Mutational analysis of a minibinder against a DNA primase

A phenylalanine on a loop, beside strands carrying other aromatic residues and several glycines, was the most distinctive residue of the site. The target was a DNA primase from a termite gut metagenome, and the binder was a helical miniprotein of 85 residues. Every structure and binding outcome described here was computed rather than measured.

Target sequence: MNIAQAKNIPLADYLQSIGITPCKKQGNNLWYYSPFRTETEASFKVNLVRNQWFDFGMGKGGNMLDFVMEQQGIEDISHALQILSGKVARISPVNSFSFRRQHLRD

Starting binder sequence: DDDDPNATPQQRRVHRQIIRILRRLIRENKMSPRKARKVLRALRRALRRGNTTRVLKAAGAVVEESMSIQEMNRLAARLMRMLAQ

Predicted structure:
Amino acid sequence: MNIAQAKNIPLADYLQSIGITPCKKQGNNLWYYSPFRTETEASFKVNLVRNQWFDFGMGKGGNMLDFVMEQQGIEDISHALQILSGKVARISPVNSFSFRRQHLRD
Amino acid sequence: DDDDPNATPQQRRVHRQIIRILRRLIRENKMSPRKARKVLRALRRALRRGNTTRVLKAAGAVVEESMSIQEMNRLAARLMRMLAQ
């Protein structure tokens, strides 16, 4: 997977696949509780047109690769591409990538 | 407004910075004066509470109209530094 392919993965679809759903929609923006920390006020926004996120609690945003780097605590784009490729390859219709987050909701 | 007796110097700097950006966006027809006033009211409320997240959210309405994500990151970093002083 190259950088262009990774950037074209829709952030909202990726978040859905790991069990993270928006709190509300406002125009072309979806609002979420931050996927990076626990909070009581939604501060994480996805712009559907630009396919970019911004976390107003952290004061930081980016594309799909920046999301993976923040989530995993890494700064290496090649490493983020490898991780993202592995996560996508492990997703099946039944055994979704969301196992890491969703199975705790019971 | 600018006459809040409880405003800190950094709060006043943030307020002036956002006013400058809003004036530019209005001149460029990228924001209506009505929306700019709404942003400023939200900003003043957030500054009084000292909540960095709400200050950044109020400023974010400005950036959604005309800024790249790189510009948003730079603005947010600048505002956070101003508020930490």

In the starting model, binder helix 3 placed T53, L56 and K57 against target F56, while binder R54 and K57 formed salt bridges with target E41. In the following loop, binder E64 paired with target K45. Helix 4 laid I69, M72, N73, A76 and M80 along the target segment from Q52 to G61. Each candidate was made from, and compared with, the parent sequence, meaning the best design at that point. Mutations always refer to the binder.

(1) The candidate carrying K57I, I69Q and M80F had a far lower predicted affinity than the parent sequence. Binder K57 had rested against target W31 and F56, paired with E41 and hydrogen-bonded to the A42 backbone; isoleucine could supply neither polar interaction. Binder I69 had covered target Q52, F54 and G61, and binder M80 had met target M58. No reliable binding geometry emerged, and the loss could not be assigned to one mutation.

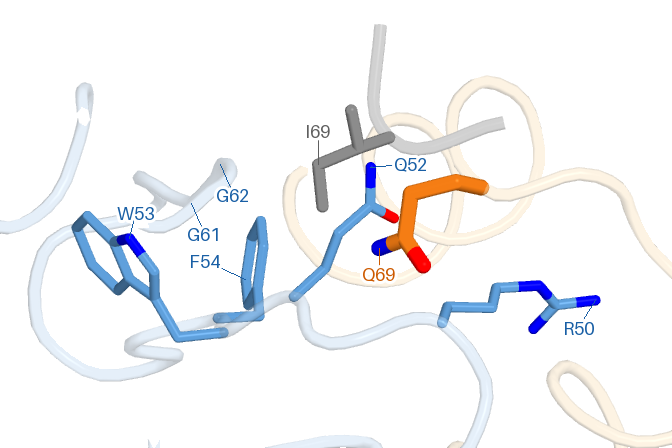
Binder mutation I69Q near target Q52, F54 and G61, with the old side chain in gray, the new one in orange and target residues in blue. Dashes in these pictures mark polar contacts in a single prediction; the text follows the consensus of the predictions, so the two can differ.

(2) With L56Y, E64D and A76R, the binder was predicted to bind much more weakly. Tyrosine enlarged the side chain facing target F56, aspartate shortened the acid reaching target K45, and arginine replaced a methyl group lying against target G59. Crowding and reduced reach were both plausible, but the complex was too uncertain to distinguish them.

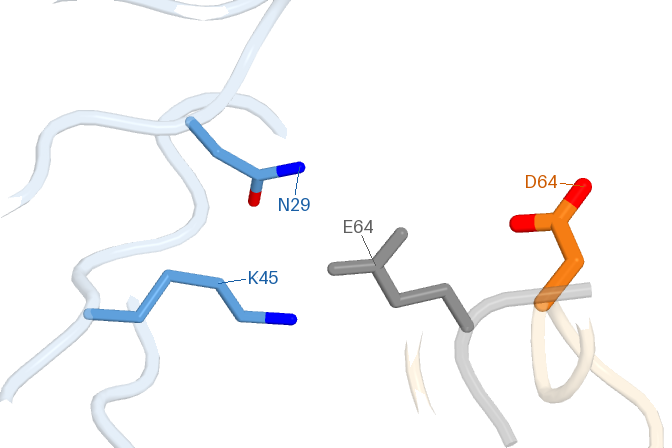
Binder mutation E64D near target N29 and K45, with the candidate superimposed on the parent's pose.

(3) Introduced together, K57E, E64R and I69L severely compromised the computed affinity. The charge reversals put an acid where the binder had paired with target E41 and a base where it had paired with target K45, so repulsion was a reasonable inference. The binder could not be placed with confidence, and the effect of the milder I69L, beside target F54, remained unresolved.

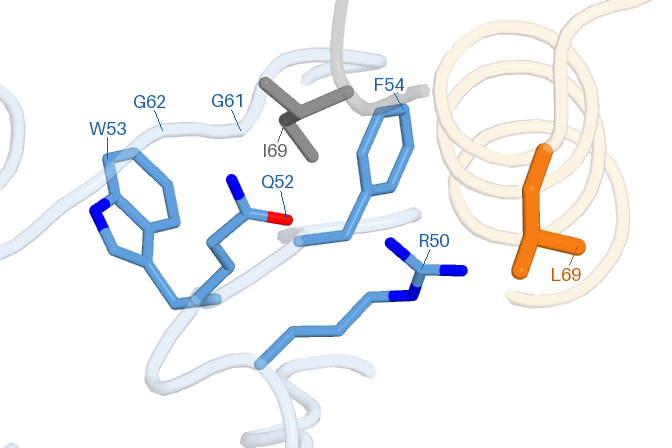
Binder mutation I69L near target Q52, F54 and G61, overlaid on the parent's pose.

(4) M80F alone gave poorer predicted binding. The methionine on helix 4 had leaned on target M58, whereas phenylalanine kept no consistent contact with the target. A flexible side chain probably adapted to this spot more readily than a rigid ring.

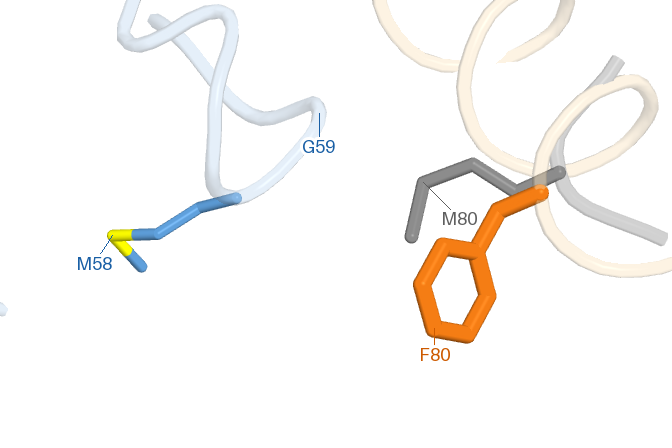
Binder mutation M80F near target M58 and G59.

(5) The I69N candidate was expected to bind far less avidly than the parent sequence. Isoleucine had supplied a nonpolar surface against target Q52, F54 and G61, and with asparagine no dependable complex was obtained. This single mutation suggested that a short polar amide was a poor partner for the aromatic ring and neighbouring glycine.

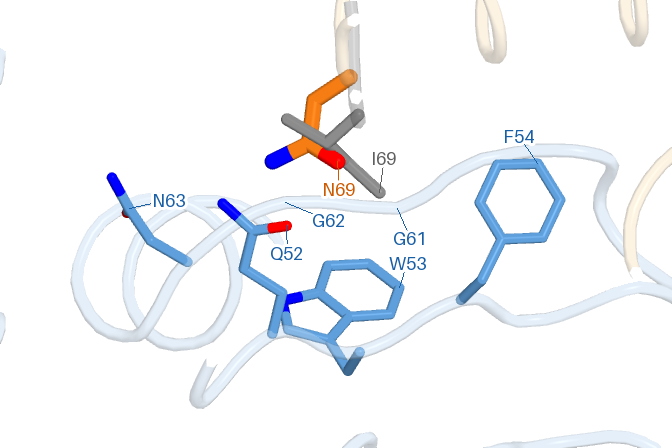
Binder mutation I69N near target Q52, F54, G61 and G62.

(6) As for E65H with I69M, the binder was predicted to bind better. Binder M69 kept the contacts with target Q52, F54 and G61 and extended to G62. In the binder loop, H65 grazed target R50, where E65 had had no stable partner, and binder E64 gained hydrogen bonds to target N29 and N47. The longer, unbranched methionine may have fitted the glycine-rich surface more closely, although neither mutation was tested alone. Both were carried forward.

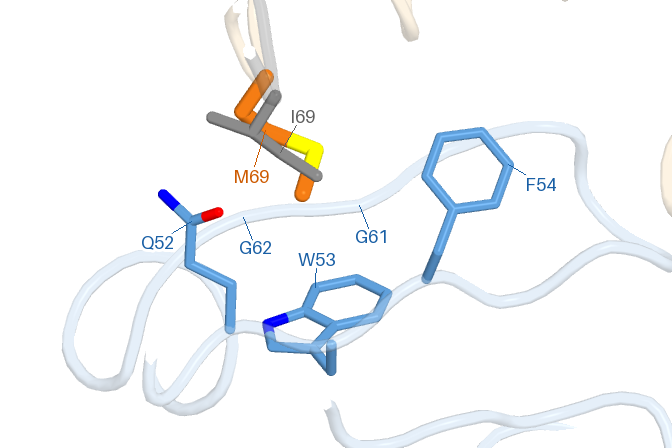
Binder mutation I69M near target Q52, F54, G61 and G62.

(7) For L22V, the modelled affinity was higher than that of the parent sequence. Neither leucine nor valine at this helix 1 position made a lasting contact with the target, and the hydrogen bond from binder E64 to target N47 disappeared. The contacts therefore did not explain the gain. V22 was retained.

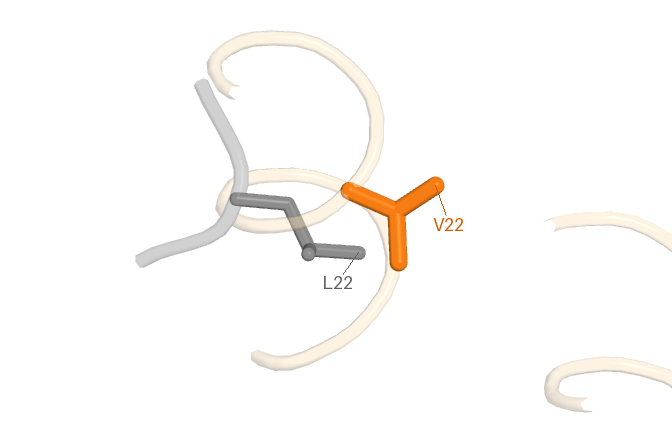
Binder mutation L22V, with no target residue close enough to be drawn.

(8) The combination of L56F, K57N and N73Y was computed to bind much more weakly. In the parent sequence, binder L56 and K57 both touched target F56, and the lysine also met target W31 and the A42 backbone, though it no longer paired with E41. Binder N73 had hydrogen-bonded to the backbone of target G61. Added aromatic bulk or a shortened residue 57 could have disturbed this arrangement, but no trustworthy geometry showed which.

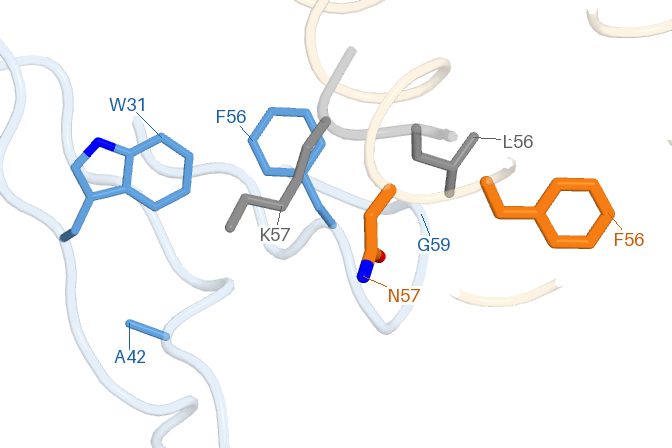
Binder mutations K57N and L56F near target W31, A42 and F56, superimposed on the parent's pose.

(9) Introducing L56Y and K57N greatly compromised the predicted affinity. The binder again lacked a well-defined placement, even with N73 intact, so these helix 3 mutations together sufficed for a large loss. Asparagine probably could not replace the long aliphatic stem of lysine against target W31 and F56, but its effect was not separated from that of tyrosine.

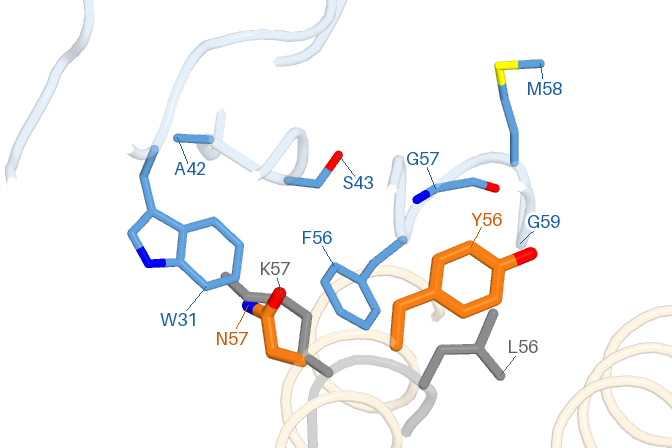
Binder mutations K57N and L56Y near target W31, A42 and F56, overlaid on the parent's pose.

(10) The result of M72F was poorer computed binding. The new ring on helix 4 kept methionine's contact with target F54 and also reached F56. Elsewhere, binder K57 gained a contact with target S43, while binder A76 lost one with target F54. The ring may have shifted the seating of the helix, at a cost that its added contact did not repay.

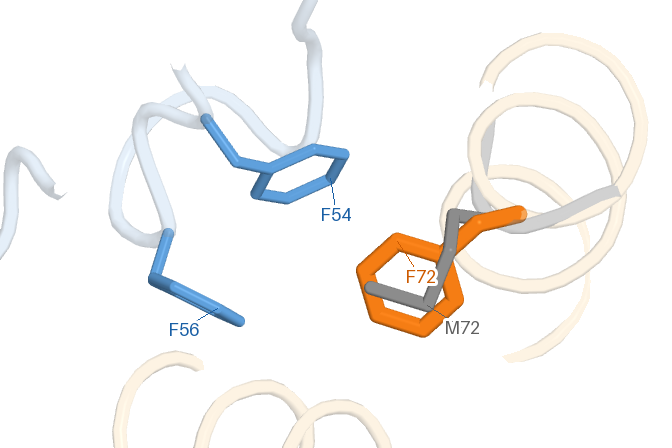
Binder mutation M72F near target F54 and F56.

(11) The candidate with R54Q, L56I and K57G was expected to bind far less avidly. Glutamine removed the charge that had paired with target E41, isoleucine altered the branching beside target F56, and glycine deleted the side chain that had lain against target W31 and F56. Glycine may also have destabilized helix 3. The model gave no reliable complex in which to weigh these effects.

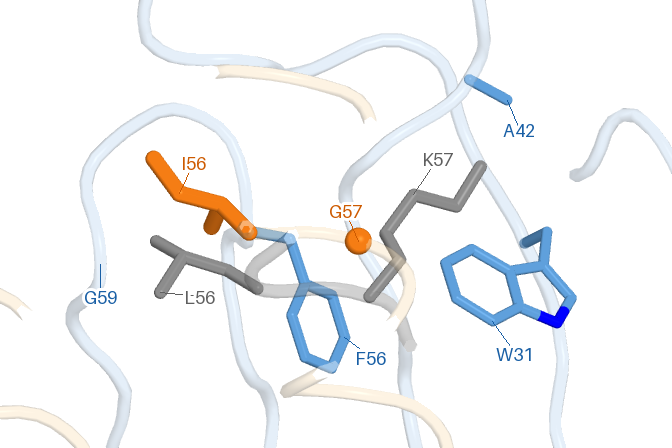
Binder mutations L56I and K57G near target W31, A42 and F56, placed on the parent's pose.

(12) With P5A, T8S and K30G, the binder ended up with better predicted binding. All three lay in binder loops, and none engaged the target consistently before or after mutation. Altered loop geometry was conceivable, but the contacts offered no explanation. The three mutations entered the parent sequence together.

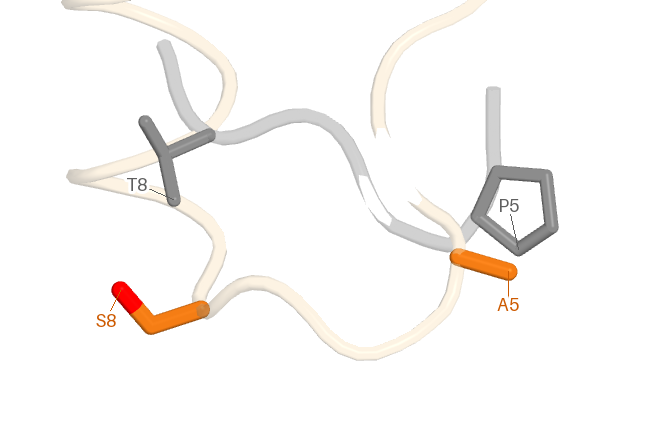
Binder mutations P5A and T8S, with no target residue near enough to be shown.

(13) For E64L with M80F, the predicted affinity was far lower. Binder L64 still lay against target K45 but lost the salt bridge to it and the hydrogen bond to target N29. Binder F80 now touched target M58 and G59, and binder H65 gained a backbone hydrogen bond with target R50. Nonpolar contact was probably a poor substitute for the charge pair, although M80F, unfavorable alone in candidate 4, may have contributed.

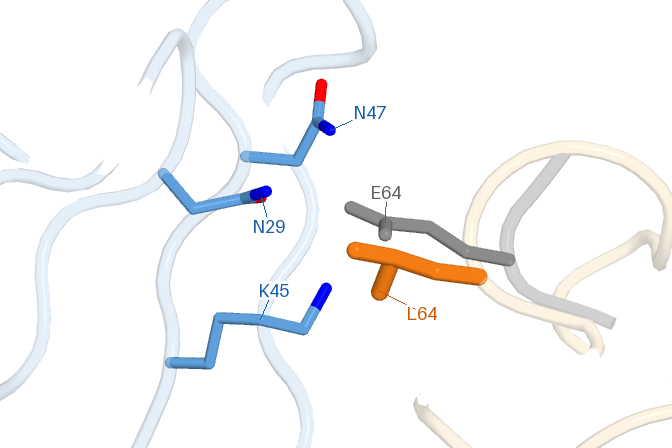
Binder mutation E64L near target N29, K45 and N47.

(14) The L56S candidate bound much more weakly in the prediction. Leucine had sat firmly against target F56, whereas the small, polar serine only brushed it. As the sole mutation, it pointed to hydrophobic coverage of that ring as an important part of the interface.

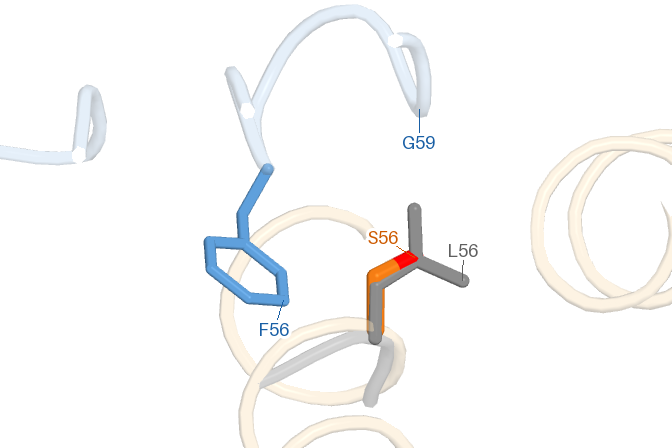
Binder mutation L56S near target F56 and G59.

(15) Together, L56M, M72I and N73T strongly compromised the modelled affinity. Binder M56 and I72 still met target F56 and F54, respectively. However, binder T73 lost the hydrogen bond to the target G61 backbone and only skimmed F54, G59 and G61, while binder T53 lost contact with target F56. Threonine may have been too short, and two β-branched residues may have strained helix 4; neither possibility was isolated.

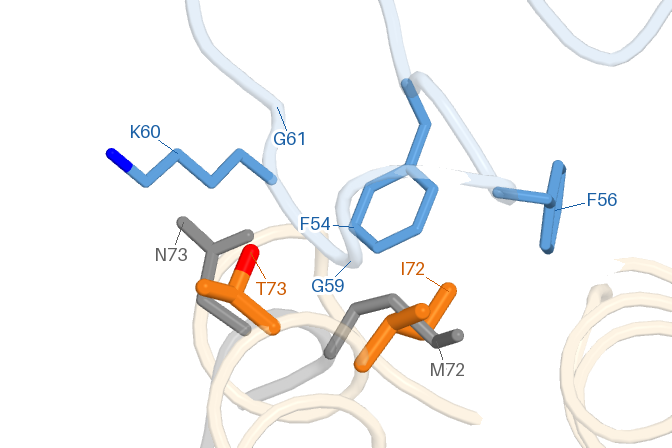
Binder mutations N73T and M72I near target F54, F56, G59 and G61.

(16) L56R, E64D and A76G gave much poorer predicted binding. They put a charge where leucine had covered target F56, shortened the acid that had reached target N29 and K45, and removed the methyl group facing target G59. Each was a possible cause, and the binder's position on the target could not be established.

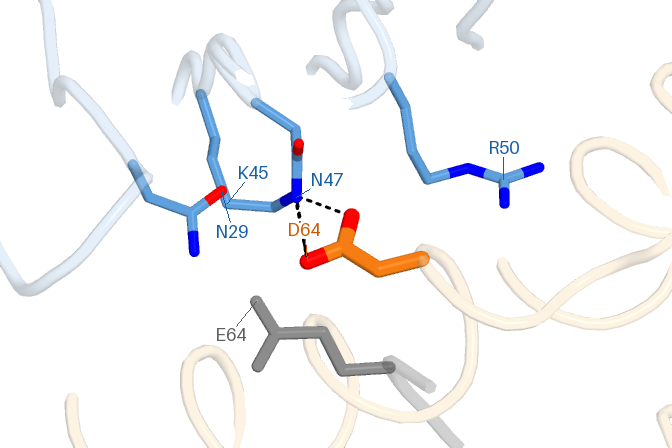
Binder mutation E64D near target N29, K45, N47 and R50.

(17) The candidate combining K57L, E64D and M80A was expected to bind far less avidly. Binder L57 stayed against target W31 and F56 but could not hydrogen-bond to the A42 backbone, and binder A80 no longer reached target M58. Binder D64 preserved the interactions with target N29 and K45, and binder M72 gained contact with target F56. The lost contacts implicated positions 57 and 80, without excluding a cost from aspartate.

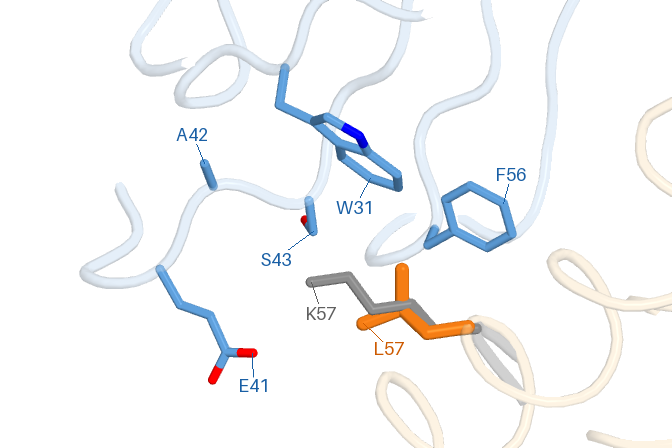
Binder mutation K57L near target W31, E41, A42 and F56.

(18) As for E64Q, M69N and M72Y, the binder was predicted to bind far worse. Glutamine neutralized the partner of target K45, asparagine replaced the methionine spanning target Q52, F54, G61 and G62, and tyrosine added a ring beside F54. No credible binding geometry remained. The result agreed with candidates 5 and 10, although the individual contributions were unknown.

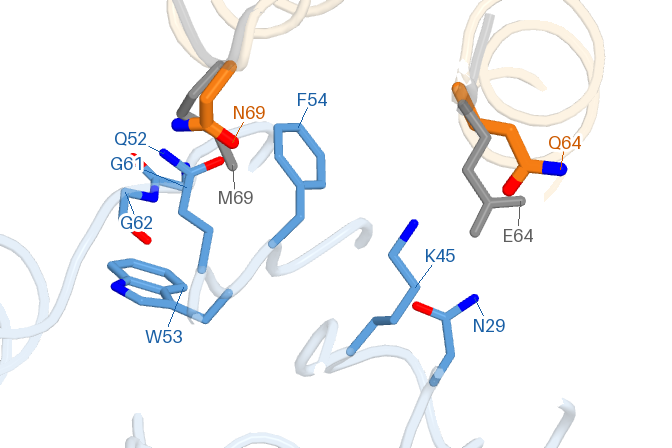
Binder mutations M69N and E64Q near target N29, K45, Q52, F54 and G61.

The best design overall was candidate 12, which carried P5A, T8S, L22V, K30G, E65H and I69M. It was predicted to bind far better than the starting design, and its confidently modelled interface also included a backbone hydrogen bond between binder M67 and target R50.

Final binder sequence: DDDDANASPQQRRVHRQIIRIVRRLIRENGMSPRKARKVLRALRRALRRGNTTRVLKAAGAVVEHSMSMQEMNRLAARLMRMLAQ

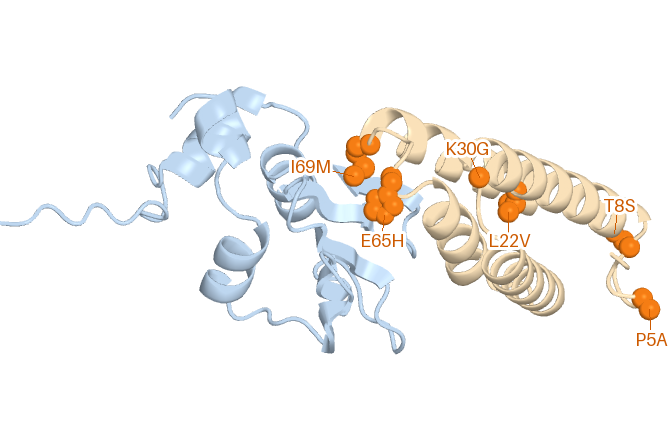
The whole final complex, with the target in pale blue, the binder in pale orange and side chains that differ from the start as orange spheres.

Overall, the predictions favored aliphatic side chains against the target's aromatic rings, flanked by polar anchors. On binder helix 3, this meant T53 and L56 against target F56, R54 paired with target E41, and a lysine at 57, able both to lie against target W31 and F56 and to hydrogen-bond to the A42 backbone. In the binder loop, they favored glutamate at 64 for target K45 and N29. On helix 4, they favored flexible methionines at 69 and 72 around target F54 and at 80 against target M58, with asparagine at 73 for the target G61 backbone and a small alanine at 76 against target G59. Single mutations supported the importance of binder positions 56, 69, 72 and 80; the other preferences rested on contacts or combined mutations.

The predictions disfavored small polar residues at binder positions 56 and 69 and phenylalanine at 72 or 80, and every combination that replaced K57 or E64 fared far worse. The predicted gains came from keeping this core chemistry, with methionine at 69 introduced alongside histidine at 65, and from mutations away from the interface whose benefit the contacts did not explain.